# Side-chain changes in a minibinder against BrxF

The target was BrxF, a P-loop-containing BREX-3 protein from Desulfotomaculaceae: MSGNPIYNIKKELAHIGYRRHQLLIICGVEHAKIIQDITRELAIPCINLSLKLSEELLEVPVVQRGRKVNQLVDKIVSESTGEILCFEHIELLFHPQLQQDPMRILENISRNKIIVVSWSGRYANGRLTYAEPEHPEYRVYNELEASVITID

The starting design was a 73-residue minibinder: MVKLTKRQEEFAEIFGEIYGEEWREKAIEAFQKYANDKKMAKAAILSLYFQAGGGFGIDLEEFMELLDKAFEN

Modelled complex:
């Protein structure tokens, strides 16, 4: 395996557009820096999704936030120009109050646009995880359609 | 340079005690960055809450009450 993670990401981006779910998840050591570098190099729009959603949800009643999050994510994607959109922070999607499956949200929006996600959890043994088992936002994904690149 | 209010400093200290020193620093930076926009300051701190661990550290309702106090006179 080449030690150049940017090359590996570019290679995956070249092929991912043919997939039903055009979702690329990047995690691992210094993944945020690598994402910053490649999005700058390729001029990929990169959005702090948790910040943007937090801004919109501050005034939304708790019971409506789950549906509102779906609407806001759809709007953000529809307003983004270009073939690729990157989300650099998605932690809000995991909040139990929303009662949403973050992976389903990401998969749904990746059908018509390449979505690159900065993932703060881990990928090992075919399992993608977010948070720890004792955390209320803990999630485990075992059978992923998404592509995963781990920076080591 | 934007100076935090006493209440904002108190918030940042508590936030760092719960989630760690790096998060205290990030909270201070957020208050400084959005010094002229209370709504954006709250949004930025809420986003940091989710990044730092969310409900594992402090319940969201309690967190929002703590955050609102940071903007009281």

Binder helix 3 lay across target Ser50, Leu51, Ser54, Glu55 and Leu58 and reached a neighboring patch formed by His89, Glu91, Leu92 and His95. The following binder loop met target Glu134 and His135, and helix 4 touched target His95.

All structures and outcomes were computed, and none was measured in the laboratory. Each mutant was made from and compared with the reference, the best design up to that point.

## Met40Val + Phe56Tyr

Met40Val + Phe56Tyr was predicted to be damaging. In the binder, helix 3 Met40 had rested against target Glu55, and loop Phe56 against target Glu134 and His135. The mutant could not be placed reliably; either valine's shorter reach or tyrosine's added hydroxyl may have interfered.

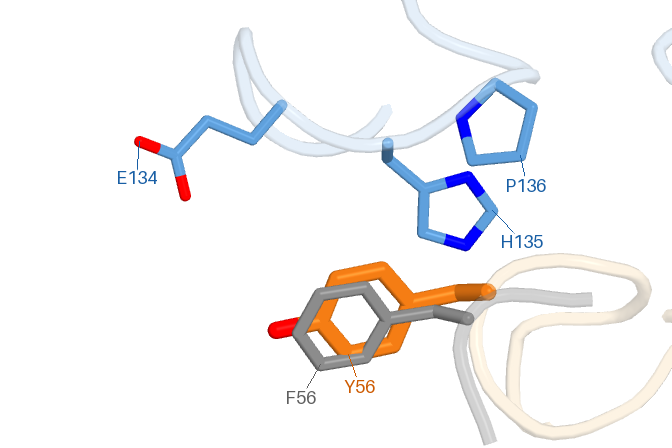
Phe56Tyr is shown with target Glu134, His135 and Pro136 (old side chain gray, new orange, target blue). Throughout, dashed lines are the polar contacts of just the one model drawn; the text goes by what most predictions agree on, which may be fewer bonds.

## Phe50Met + Phe56Met

With Phe50Met + Phe56Met, the design was predicted to bind worse. Phe50, in binder helix 3, had contacted target Glu91, Leu92 and His95. No dependable complex emerged, perhaps because flexible methionines replaced flat rings suited to packing against histidines.

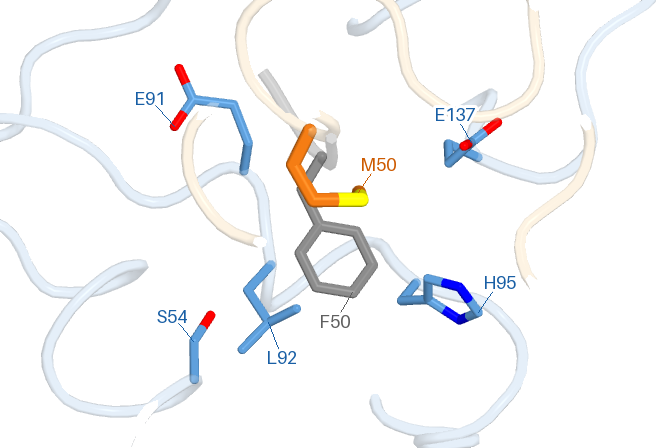
Phe50Met is shown with target Glu91, Leu92 and His95.

## Phe50Leu + Gln51Ser

Phe50Leu + Gln51Ser was predicted to be severely damaging. Binder Gln51, also in helix 3, had lain against target His89 and Glu91. Shortening both neighbors probably left this patch poorly covered, although the mutant's placement was uncertain.

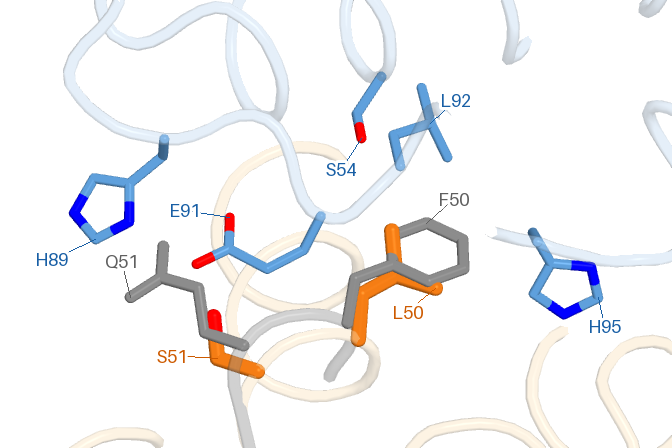
Phe50Leu + Gln51Ser is shown with target His89, Glu91, Leu92 and His95.

## Leu46Thr + Leu60Ile

The Leu46Thr + Leu60Ile mutant was predicted to bind far worse, without a reliable pose. Binder Leu46 (helix 3) had met target Ser54, and binder Leu60 (helix 4) target His95. Both replacements branch close to the backbone, which may have disturbed the helices or their packing.

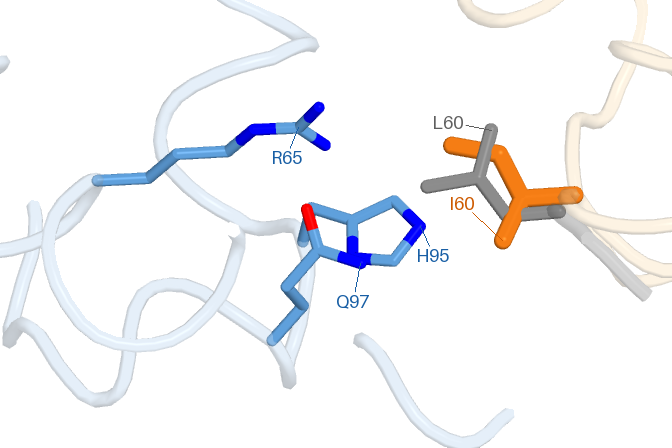
Leu60Ile is shown with target Arg65, His95 and Gln97.

## Met40Gly + Ala43Tyr

Predicted binding was much worse after Met40Gly + Ala43Tyr. Ala43, in binder helix 3, had sat against target Ser54 and Glu55, where tyrosine may not fit. Glycine could also have loosened the helix, but no trustworthy complex was available to inspect.

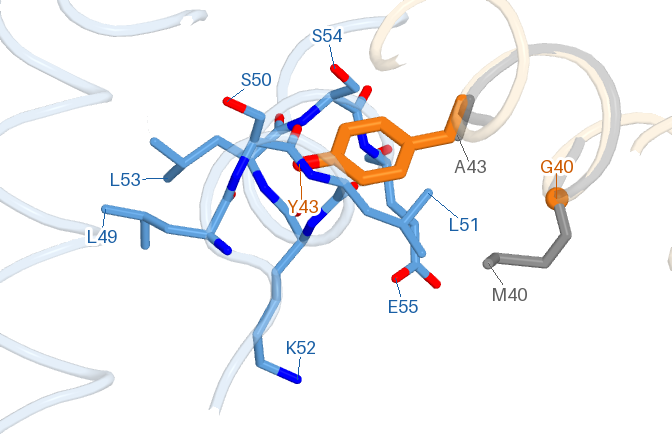
Met40Gly + Ala43Tyr is overlaid on the earlier pose, with target Leu51, Ser54 and Glu55.

## Gln51Glu + Gly54Ser

Gln51Glu + Gly54Ser was predicted to be advantageous, and the mutant became the reference. Binder Glu51 kept target His89 but lost contact with target Glu91. In the binder loop, Gly54 had only grazed target Glu137, whereas serine hydrogen-bonded to it, and the binder Gly53 backbone gained a hydrogen bond to target His135. Better loop anchoring was a plausible cause, though neither change was tested alone.

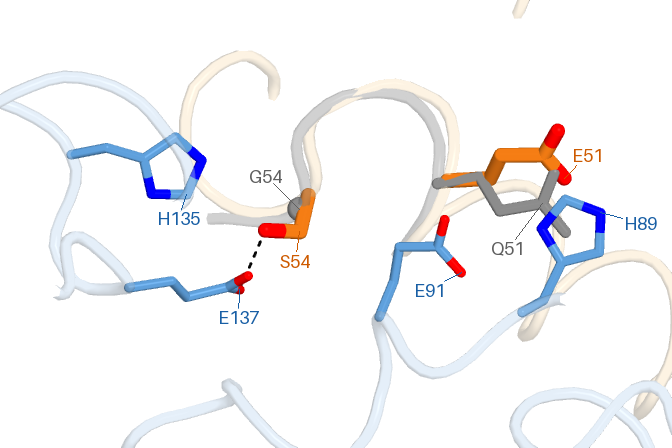
Gln51Glu + Gly54Ser is shown with target His89, Glu91, His135 and Glu137.

## Phe50Leu + Glu61Arg

Phe50Leu + Glu61Arg was predicted to be highly damaging and left the pose unresolved. Binder Glu61, in helix 4, had made no consistent target contact. Both mutants containing Phe50Leu thus fared badly, suggesting that target Leu92 and His95 favored an aromatic partner, although the charge reversal may have contributed.

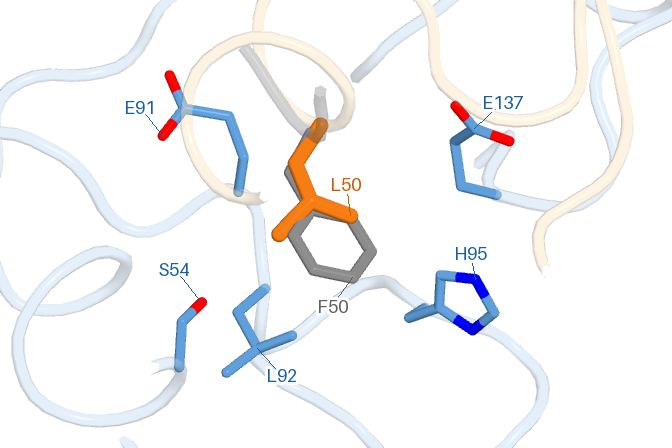
Phe50Leu is shown with target Glu91, Leu92 and His95.

## Ala43Met + Glu51Gln

For Ala43Met + Glu51Gln, the prediction was far worse binding and no settled pose. Glutamine merely restored the binder's starting residue, so crowding of methionine against target Ser54 and Glu55 seemed the likelier cause.

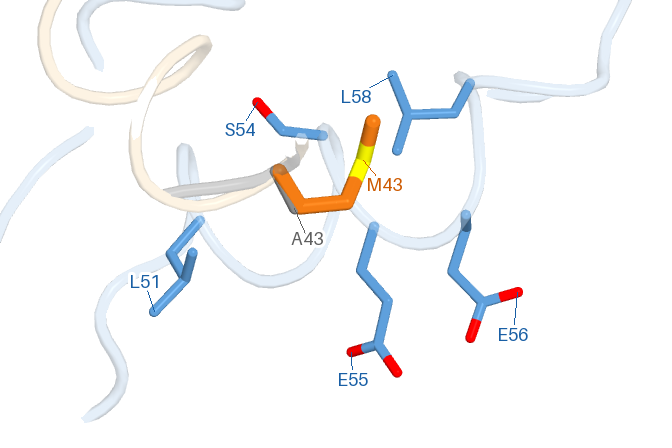
Ala43Met is overlaid on the earlier pose, with target Ser54, Glu55 and Leu58.

## Glu51Ile + Ser54Val

Glu51Ile + Ser54Val was predicted to be tolerated, leaving the reference unchanged. Isoleucine packed against target His89 and Glu91. Valine lacks a hydroxyl, but its backbone and that of binder Gly55 hydrogen-bonded to target Glu137. This may have offset the binder's loss of the Gly53 bond to target His135 and the Phe56 contact with target Glu134.

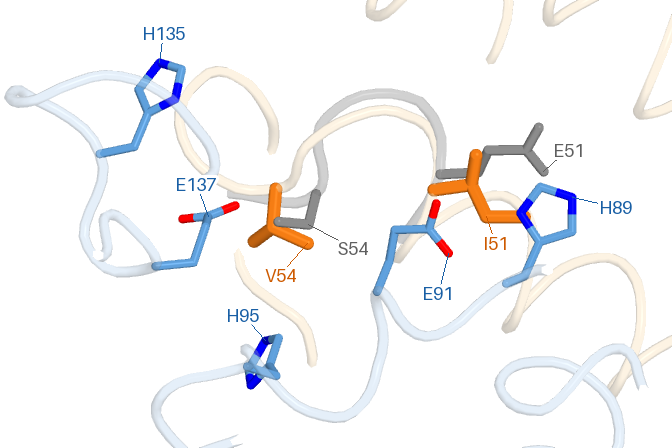
Glu51Ile + Ser54Val is shown with target His89, Glu91, His135 and Glu137.

## Ser47Ala + Phe56Glu

Predicted binding stayed about the same with Ser47Ala + Phe56Glu, which was not retained. In helix 3, alanine preserved packing against target Ser50 and Leu51 without serine's hydrogen bond to the Leu51 backbone. Glutamate kept target His135 but not Glu134. Neither that bond nor the loop's aromatic ring appeared essential.

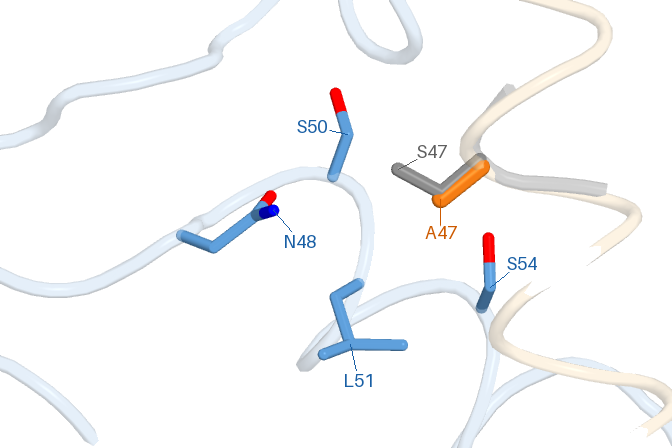
Ser47Ala is shown with target Ser50 and Leu51.

## Leu46Asp + Leu60Asn

Leu46Asp + Leu60Asn was predicted to be very damaging, with no credible complex. Polar groups replaced the leucines that had met target Ser54 and His95. Burying a charge at binder position 46 may have been especially costly.

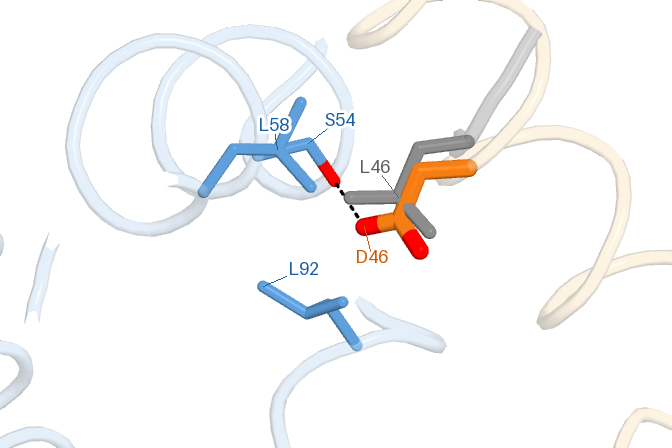
Leu46Asp is shown with target Ser54, Leu58 and Leu92.

## Ser47Met + Ser54Arg

The design carrying Ser47Met + Ser54Arg was predicted to bind worse. Methionine still touched target Ser50 and Leu51, while arginine lay against target His135 and Glu137, bonding to the latter through its backbone. However, binder Phe50, Glu51 and Gly53 lost their respective interactions with target Glu91, His89 and His135, suggesting that the added bulk shifted the binder.

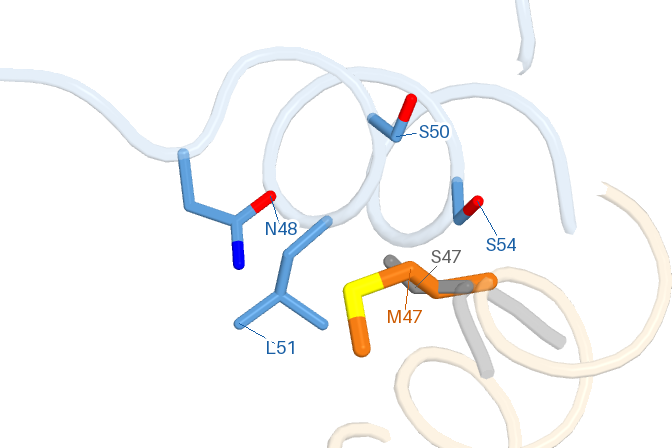
Ser47Met is shown with target Ser50 and Leu51.

## Ala12Val + Ala44Trp

Ala12Val + Ala44Trp was predicted to bind better and was carried forward. Binder position 12, in helix 1, had no stable target contact before or after. In helix 3, Ala44 had scarcely reached target Leu51, whereas tryptophan packed against it, plausibly burying more hydrophobic surface, though its contribution was not isolated.

Binder Glu61 also gained packing with target Val62, a salt bridge to Arg65 and a hydrogen bond to Gln97. Binder Lys39, Ala43 and Phe56 lost packing against target Glu55, Ser54 and Glu134, respectively.

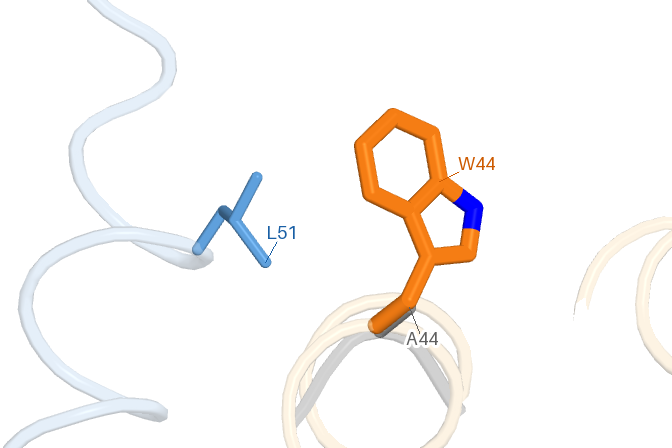
Ala44Trp is shown with target Leu51.

## Lys39Tyr + Gly53Asn

Far worse binding was predicted for Lys39Tyr + Gly53Asn. In helix 3, lysine had only brushed target Glu55 and Leu58; tyrosine packed against both and Glu59, and hydrogen-bonded to the Glu55 backbone. Binder Leu46 also reached target Leu58.

In the binder loop, the backbone bond to target His135 passed from position 53 to Gly55, and Ser54 lost its bond to target Glu137. Binder Glu61 lost its interactions with target Val62 and Arg65. These losses apparently outweighed the gains, perhaps because the loop needed glycine's flexibility.

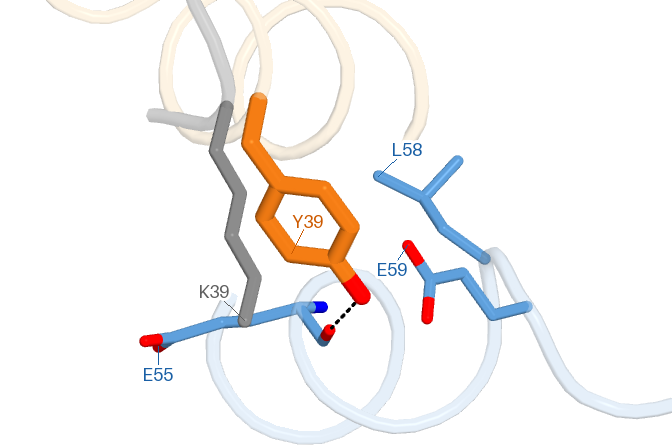
Lys39Tyr is shown with target Glu55, Leu58 and Glu59.

## Phe56Met + Leu60Asp

Phe56Met + Leu60Asp was predicted to be advantageous and gave the new reference. Methionine preserved the loop's contact with target His135. Where leucine had simply packed against target His95, aspartate contacted target Val62, His95 and Gln97, hydrogen-bonding to His95 and, through its backbone, to Gln97.

Binder Leu46, Tyr49 and Met64 gained contacts with target Leu58, His95 and Arg65, respectively. Binder Phe50, Ser54 and Glu61 gave up, in turn, packing with target Glu91, the hydrogen bond to Glu137 and the salt bridge to Arg65. A short hydrogen-bond acceptor seemed to suit this largely polar patch, hinting that Leu46Asp + Leu60Asn had suffered mainly from its first change.

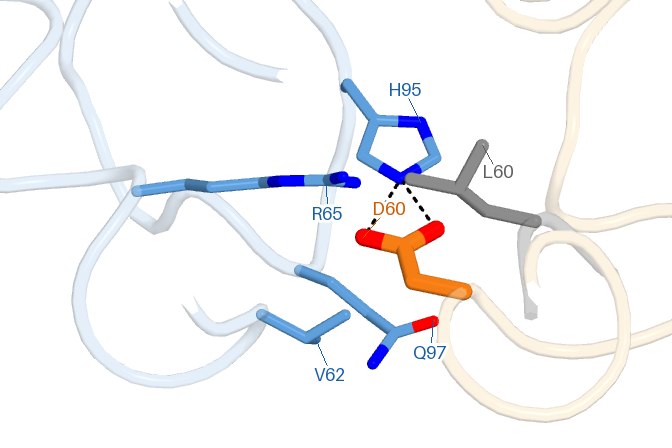
Leu60Asp is shown with target Val62, Arg65, His95 and Gln97.

## Lys39Leu + Gly55Thr

Lys39Leu + Gly55Thr was predicted to be severely damaging, and the mutant could not be positioned with confidence. Binder Lys39 had made only glancing contact with target Glu55 and Leu58, as had binder Gly55 with target Pro136 and Glu137. These contacts did not explain the result, though threonine may have restricted the loop.

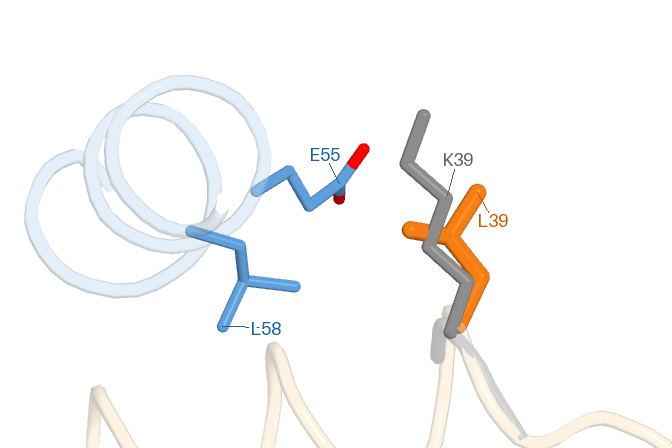
Lys39Leu is overlaid on the earlier pose, with target Glu55 and Leu58.

## Ala12Val + Ala44Trp + Gln51Glu + Gly54Ser + Phe56Met + Leu60Asp

The best design combined these changes and was predicted to bind far better than the start, with a confidently modelled interface: MVKLTKRQEEFVEIFGEIYGEEWREKAIEAFQKYANDKKMAKAWILSLYFEAGSGMGIDDEEFMELLDKAFEN

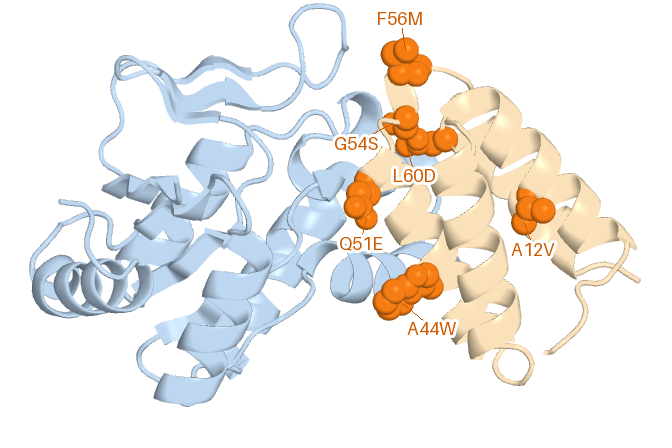
The final complex is shown with the target pale blue, the binder pale orange and the changed side chains as orange spheres.

## What the predictions favored

Because changes came in pairs, preferences at single positions remained inferences. In binder helix 3, the predictions favored large hydrophobic side chains: Trp44 against target Leu51, Leu46 against target Ser54 and Leu58, and aromatic Phe50 against target Leu92 and His95. Small residues suited binder positions 43 and 47, and Met40 covered target Leu51 and Glu55. Binder position 51 appeared more permissive, and its glutamate ended close to the like-charged target Glu91.

In the binder loop, the predictions favored glycines at 53 and 55 around Ser54, which finally hydrogen-bonded to target His95 and, through its backbone, to target Glu137. Binder position 56 accepted varied side chains against target His135. In helix 4, the short, polar Asp60 suited target His95 and Gln97.

The predictions argued against bulk at binder positions 43 and 47, polar residues at 46, loss of the ring at 50 and replacement of the glycines at 53 and 55.